Side-chain preferences of a minibinder against a Planctomycetia tetraphosphatase

A phenylalanine in a loop stands out among the largely charged and polar residues of the site examined here on bis(5'-nucleosyl)-tetraphosphatase [asymmetrical] from Planctomycetia. The binder is a 78-residue minibinder, and each candidate is made from, and compared with, the running best. However plausible they look, all structures and binding effects below are computed, not measured.

Target sequence: MKLKEIRACGVLVMRDEPELSFLLMKHAHRWDLPKGHLDEGETDEECALRELREETGIKAKEIQLIDGFRWITQYEVNSKRFRERCHKTVVIYLAKLLKPVKIKTTEHPDYEWVKWNPPHHIQHQTIDQLLTAVEEFLGQEKK

Starting binder: NEEEIEKSLKKVEKYAKKLAGLKAKARARRFRKLLSYYPDVFEVDQVTNKVFVRESVKNFLAKLLKELDLNFEIIVVQ

Computed backbone of the complex, before any changes:
Amino acid sequence: MKLKEIRACGVLVMRDEPELSFLLMKHAHRWDLPKGHLDEGETDEECALRELREETGIKAKEIQLIDGFRWITQYEVNSKRFRERCHKTVVIYLAKLLKPVKIKTTEHPDYEWVKWNPPHHIQHQTIDQLLTAVEEFLGQEKK
Amino acid sequence: NEEEIEKSLKKVEKYAKKLAGLKAKARARRFRKLLSYYPDVFEVDQVTNKVFVRESVKNFLAKLLKELDLNFEIIVVQ
């Protein structure tokens, strides 16, 4: 029996000014990235950029995707109430903010530019894992 | 509790207004995502347009769906 497959794509946006930091969305007491499910016919990158614009107002021309970074994680999501088993794939790109922007939230009630100060202990699944991967990636660029 | 639920409903209504100008497909996608951020109030199916709510939330959700011209099935629990 096949699991239902779902795929979500998003972006971790980093900025240098006023200090090195990254963008998280916040609701209730959970953190999240700007991300969401693919629409029919989208590539992962197109989905990630569309979700970024829809959730934050940040346009593709206002960021630079960082070549060589594409983080993927997979896990099962089960619902007793809906009696469903789903295999979820999440794809995250890394981006640098090119100019100051005003964040315009639509479905996230709040947001925060969080200071880049590894190691991070924000939320185990999956933000901390992603940030560890970003730290490793950035350390490799010096070589 | 009911005070926290009321606060969540006010936030949901606020952000739902911002969806009115979207085309139907995007409007439904965004509304599903909006509801998913309030799991203490709404239990939203990942695949279908089914939403489980308590009785006290039913009329709020039905009104909002009508205002947004959205077809979600409201299922009242407990």

At the start, R29, R30 and K33 on the binder's second helix form salt bridges with an acidic target patch comprising D39, E51, E54, E55 and E107. Binder Y37 lies against target H27 and H108, while a binder loop and strand meet target R81 and F82.

The first candidate, Q46→E with V47→Q in a binder loop, is predicted to be helpful. Where Q46 only grazed the target, E46 rests on target I6, hydrogen-bonds to H37 and pairs with K88. Q47 adds a hydrogen bond to target K4 that valine's side chain cannot make. Either edit could explain the gain, and both are carried forward.

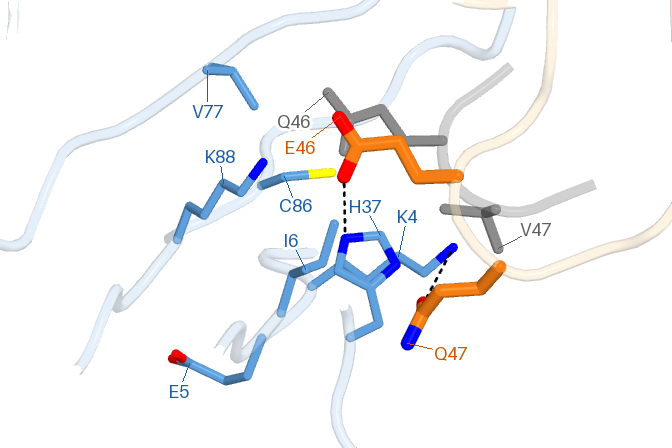
Q46→E and V47→Q near target K4, I6, H37 and K88, with old side chains gray, new ones orange and target residues blue. In every panel, a dashed line is a polar contact in that particular model; the text follows the consensus of the predictions, so the two can differ.

A26→V with R29→L, both in the second helix, is predicted to be very damaging. In the running best, A26 sits against target E54, and R29 bridges to target D39 and E54. The candidate has no reliable bound arrangement, perhaps because leucine cannot pair with these acids or because valine crowds the helix face.

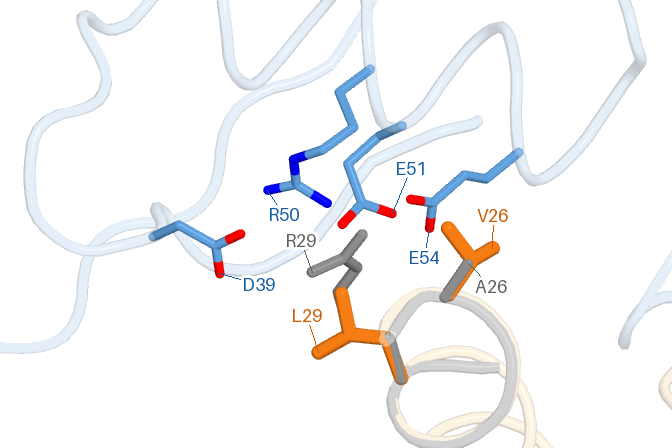
R29→L and A26→V, overlaid on the earlier pose, with target D39, R50, E51 and E54.

Combining Y15→Q in the first helix with A26→G is predicted to be harmful. The original residues touch target P109 and E54, respectively, and the edited binder cannot be placed with confidence. Loss of nonpolar surface may be responsible, as may glycine's tendency to loosen a helix.

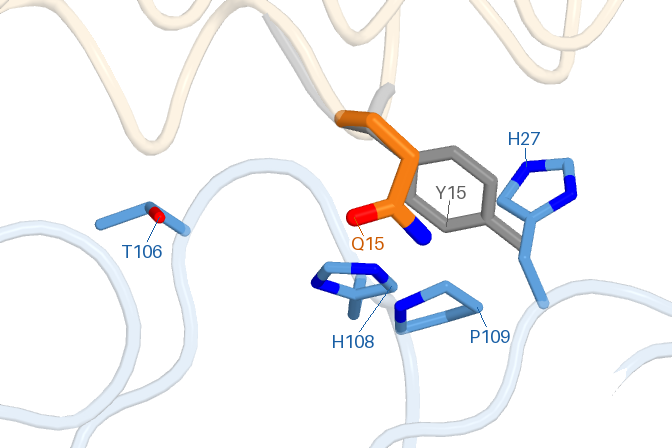
Y15→Q, overlaid on the earlier pose, with target H27, T106, H108 and P109.

The loop edit E43→W, together with the strand edit F52→Y, is predicted to be highly advantageous. Position 43 gives up a salt bridge with target R81 and instead spreads across target V77, N78, S79, F82, E84 and C86. Y52 stays on target F82 but leaves R81. The broad indole ring is the likelier source of the gain, although neither edit is tested alone. Both enter the running best.

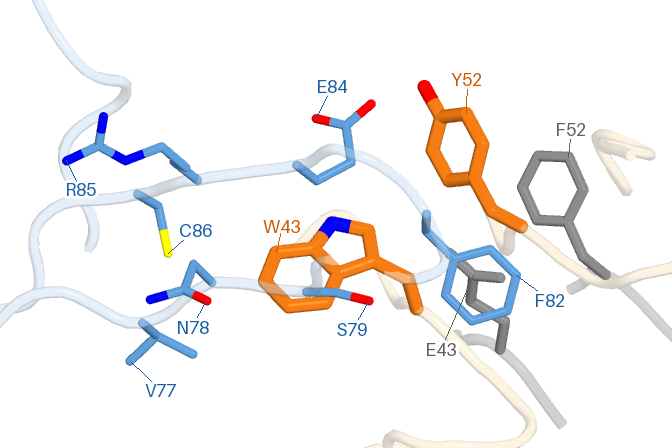
E43→W and F52→Y with target V77, S79, F82, E84 and C86.

A candidate pairing A26→V with the loop edit R54→D is predicted to be very harmful. D54 replaces a like-charge approach to target R81 with a salt bridge, which looks favorable in isolation. However, V26 hardly reaches target E54, and binder L22 and R30 lose their contact with target T106. A larger, branched residue at position 26 may unseat the helix.

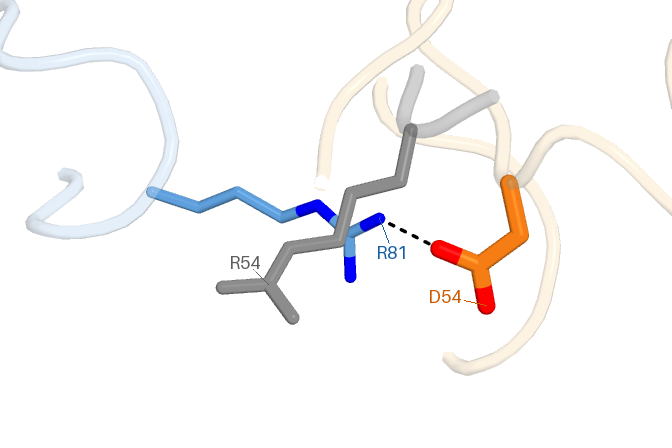
R54→D beside target R81.

Introducing L22→E in a loop and S36→P in the second helix is predicted to be severely damaging. Position 22 trades its contact with target T106 for a salbridge-forming position beside target R53, and position 36 loses an already marginal contact. Binder K33 also parts from target D32, consistent with proline distorting the helix, though losing the leucine may matter too.

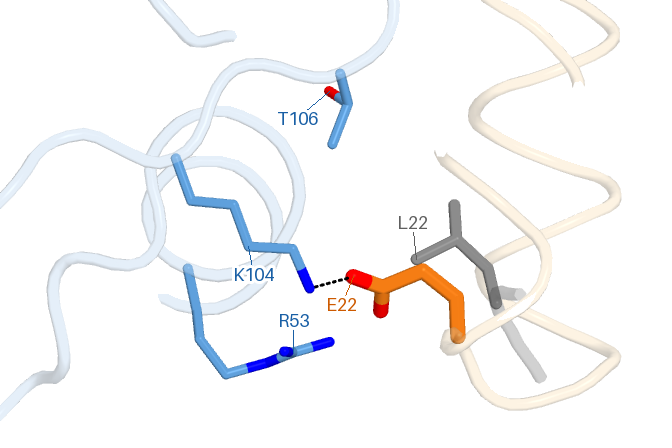
L22→E with target R53, K104 and T106.

L19→A with R29→M, one edit in each of these helices, is predicted to be very harmful. L19 normally leans on target T106, while R29 pairs with target D39 and E54. No dependable pose emerges. Methionine is long but uncharged, so, like the earlier leucine, it suggests a need for charge at position 29, although the shortened residue 19 may contribute.

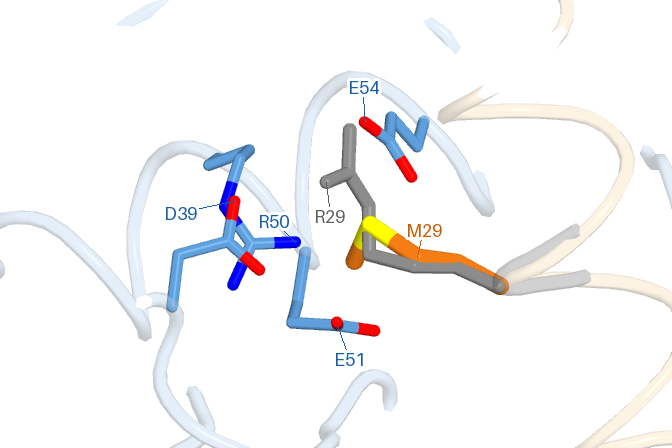
R29→M, overlaid on the earlier pose, with target D39, R50, E51 and E54.

At the end of the binder's first strand, V53→Y with R54→I is predicted to be damaging. V53 only brushes target F82, and R54 lies along target R81 despite their like charges. Neither replacement holds a stable contact, so the added bulk and the removal of repulsion appear to bring no benefit.

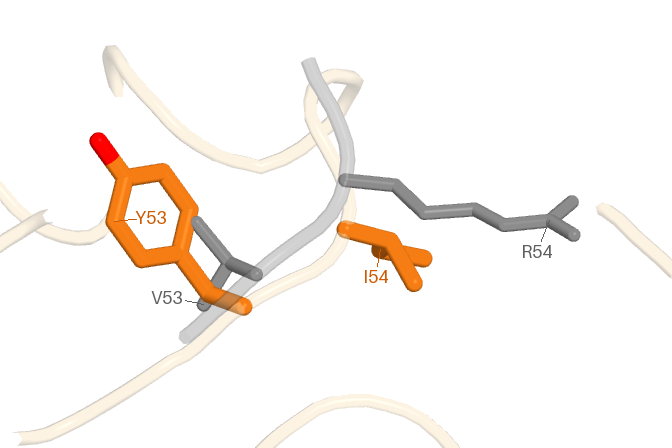
R54→I and V53→Y, with the old binder overlaid on the new pose and no target residue near enough to draw.

The loop pair Y38→H and D40→T is predicted to be strongly harmful. Y38 packs against and hydrogen-bonds to target H27, and D40 has a backbone hydrogen bond with target R81. Both interactions disappear. Histidine may be too short to stand in for tyrosine, but the two losses cannot be separated.

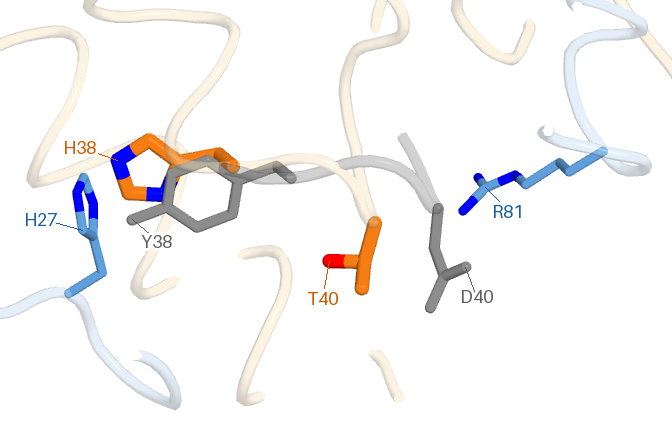
Y38→H and D40→T with target H27 and R81.

Making R30→K and Y37→K in the second helix is predicted to be highly damaging. R30 engages target E51, E54, E55 and E107, and Y37 hydrogen-bonds to target D32 and H108. With the lysines, the binder's placement becomes uncertain. Positive charge alone seems insufficient, as lysine offers neither arginine's broad hydrogen-bonding group nor tyrosine's ring.

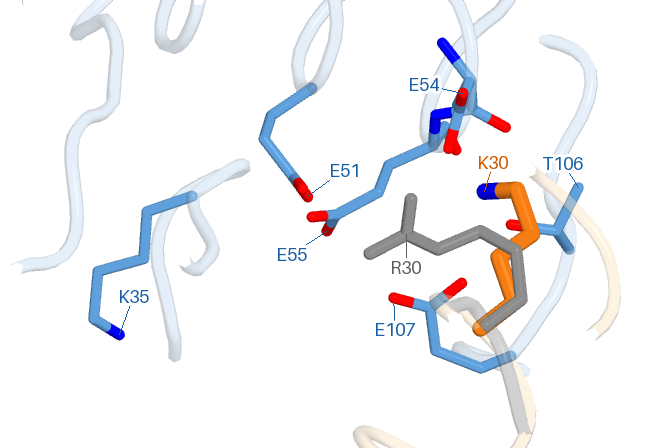
R30→K, overlaid on the earlier pose, with target E51, E54, E55 and E107.

Y15→L with V53→A is predicted to be advantageous. L15 keeps the contact with target P109 while releasing H27, and A53 remains as peripheral to target F82 as valine was. Elsewhere, binder K33 gains a hydrogen bond to the backbone of target L33 and closer contact with E55, and binder W43 reaches target R85. The benefit may therefore be indirect, through better seating. Both edits are kept.

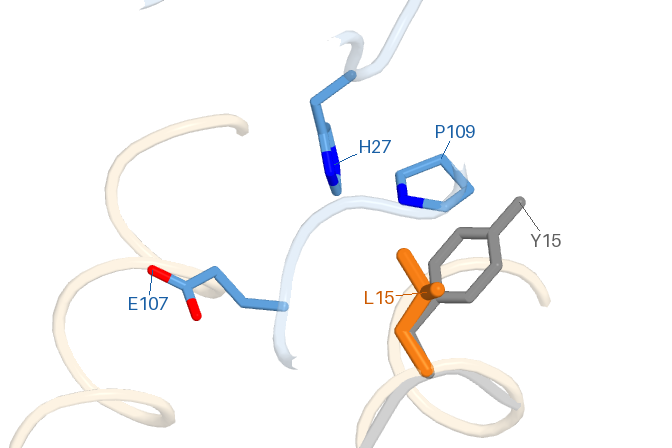
Y15→L with target H27, E107 and P109.

The combination of L19→Q and Y37→F is predicted to be tolerated, with essentially no change. Q19 still touches target T106. F37 loses the hydrogen bonds to target D32 and H108 but stays against H27 and H108 and adds E107, suggesting that the ring matters more than the hydroxyl. Neither edit is adopted.

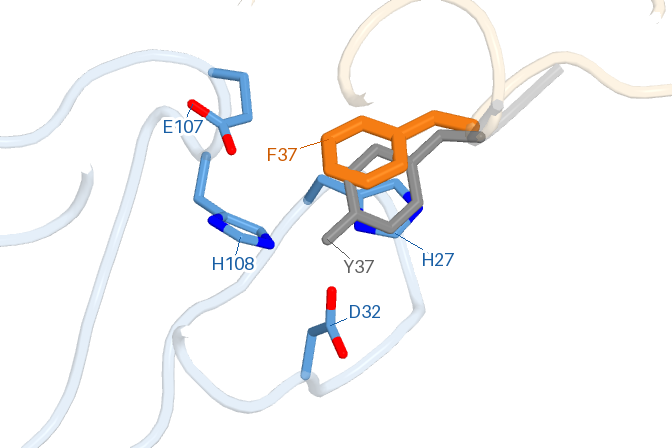
Y37→F with target H27, D32, E107 and H108.

K33→F with Q47→W is predicted to be very damaging. K33 pairs with target D32 and E55 and hydrogen-bonds to the target backbone at L33 and K35, while Q47 bonds to the backbone of target E5. The candidate yields no trustworthy pose, plausibly because bulky aromatic groups suit these polar contacts poorly.

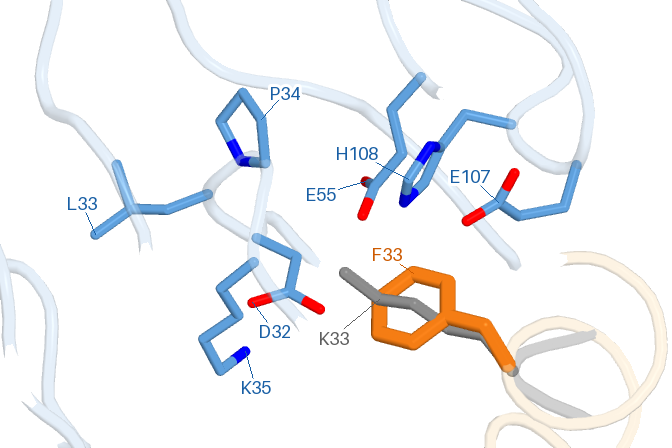
K33→F, overlaid on the earlier pose, with target D32, L33, K35 and E55.

In the binder's loops, P39→L with V77→D is predicted to be strongly harmful. The faint contact of P39 with target S79 and F82 vanishes, and position 77 exchanges packing against target F82 for a salt bridge with R81. Binder K33 and Y37 also lose contacts, so removing the rigid proline may disturb the preceding helix.

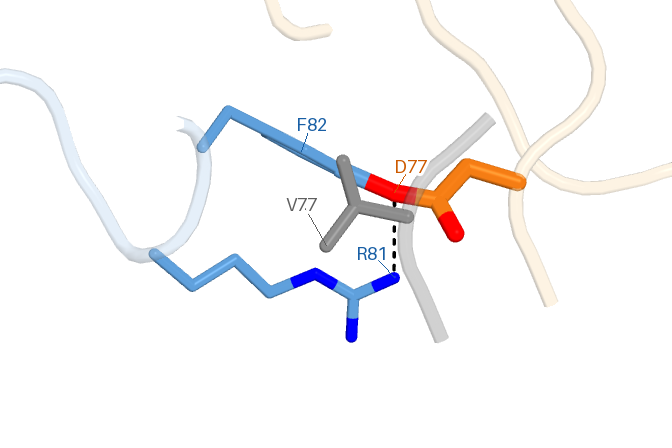
Binder V77→D with target R81 and F82.

Pairing K33→L with Q47→K is predicted to be severely damaging. No bound arrangement is clear enough to show new contacts. Leucine, like phenylalanine, lacks the ammonium group that links K33 to target D32, E55 and the nearby backbone. That is a likely common cause, although position 47 changes in both candidates.

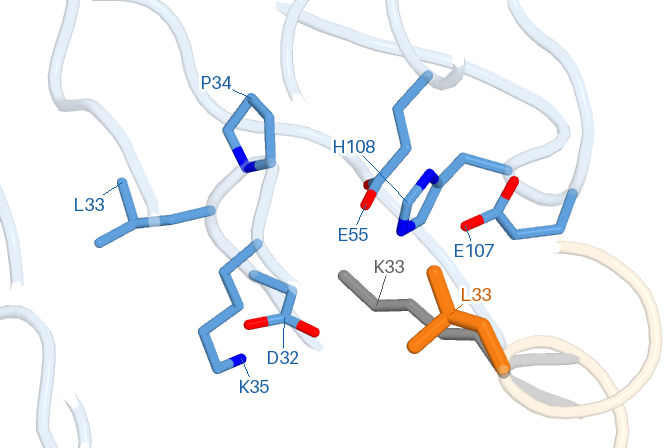
K33→L, overlaid on the earlier pose, with target D32, L33, K35 and E55.

R30→Y with W43→Y is predicted to be very harmful. Y30 hydrogen-bonds to target E55 and lies against H27, H108 and P109, but arginine's salt bridges are gone. Y43 covers only target S79, F82 and E84, and the binder's first helix loses contacts with target T105, T106 and P109. Both the lost charge and the smaller ring may contribute.

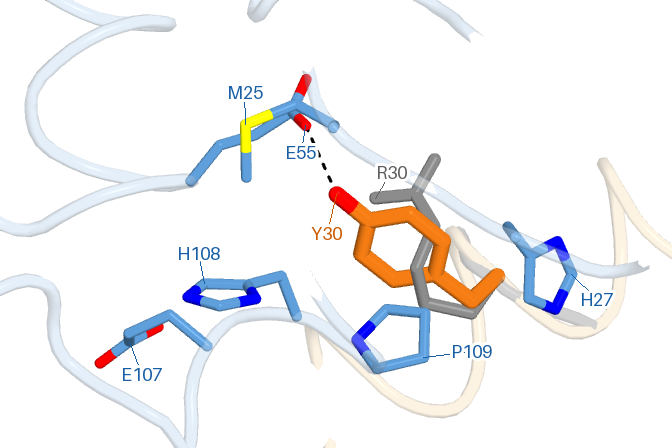
R30→Y, with the old binder overlaid on the new pose, near target H27, E55, H108 and P109.

The best design overall carries Y15→L, E43→W, Q46→E, V47→Q, F52→Y and V53→A. It is predicted to be far better than the starting binder, and its interface is modelled with confidence.

Final binder: NEEEIEKSLKKVEKLAKKLAGLKAKARARRFRKLLSYYPDVFWVDEQTNKVYARESVKNFLAKLLKELDLNFEIIVVQ

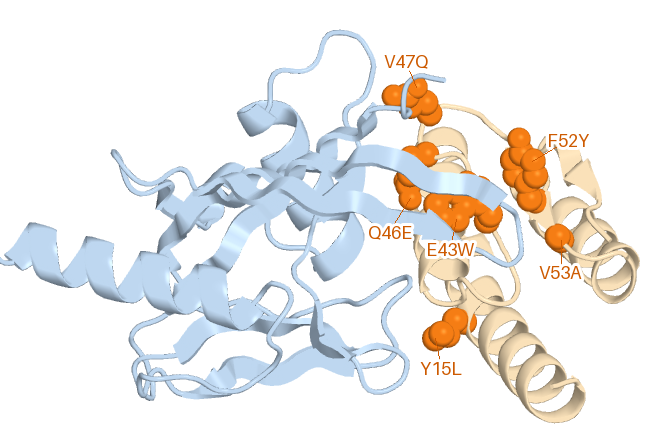
The final complex, with the target pale blue, the binder pale orange and side chains that differ from the start as orange spheres.

The predictions favor a binder that presents R29, R30 and K33 to the target's acidic patch and lays a large aromatic side chain, W43, across the region around target F82, supported by binder Y52 and V77. They also favor an aromatic ring at 37 and tyrosine at 38 near target H27, leucines at 15 and 22 against target P109 and T106, alanine at 26, and polar E46 and Q47 facing target H37 and E5. Because edits come in pairs, these individual assignments remain inferences. The predictions disfavor nonpolar or aromatic replacements for the basic helix residues, proline within that helix, and acidic residues that trade existing packing for a salt bridge with target R53 or R81.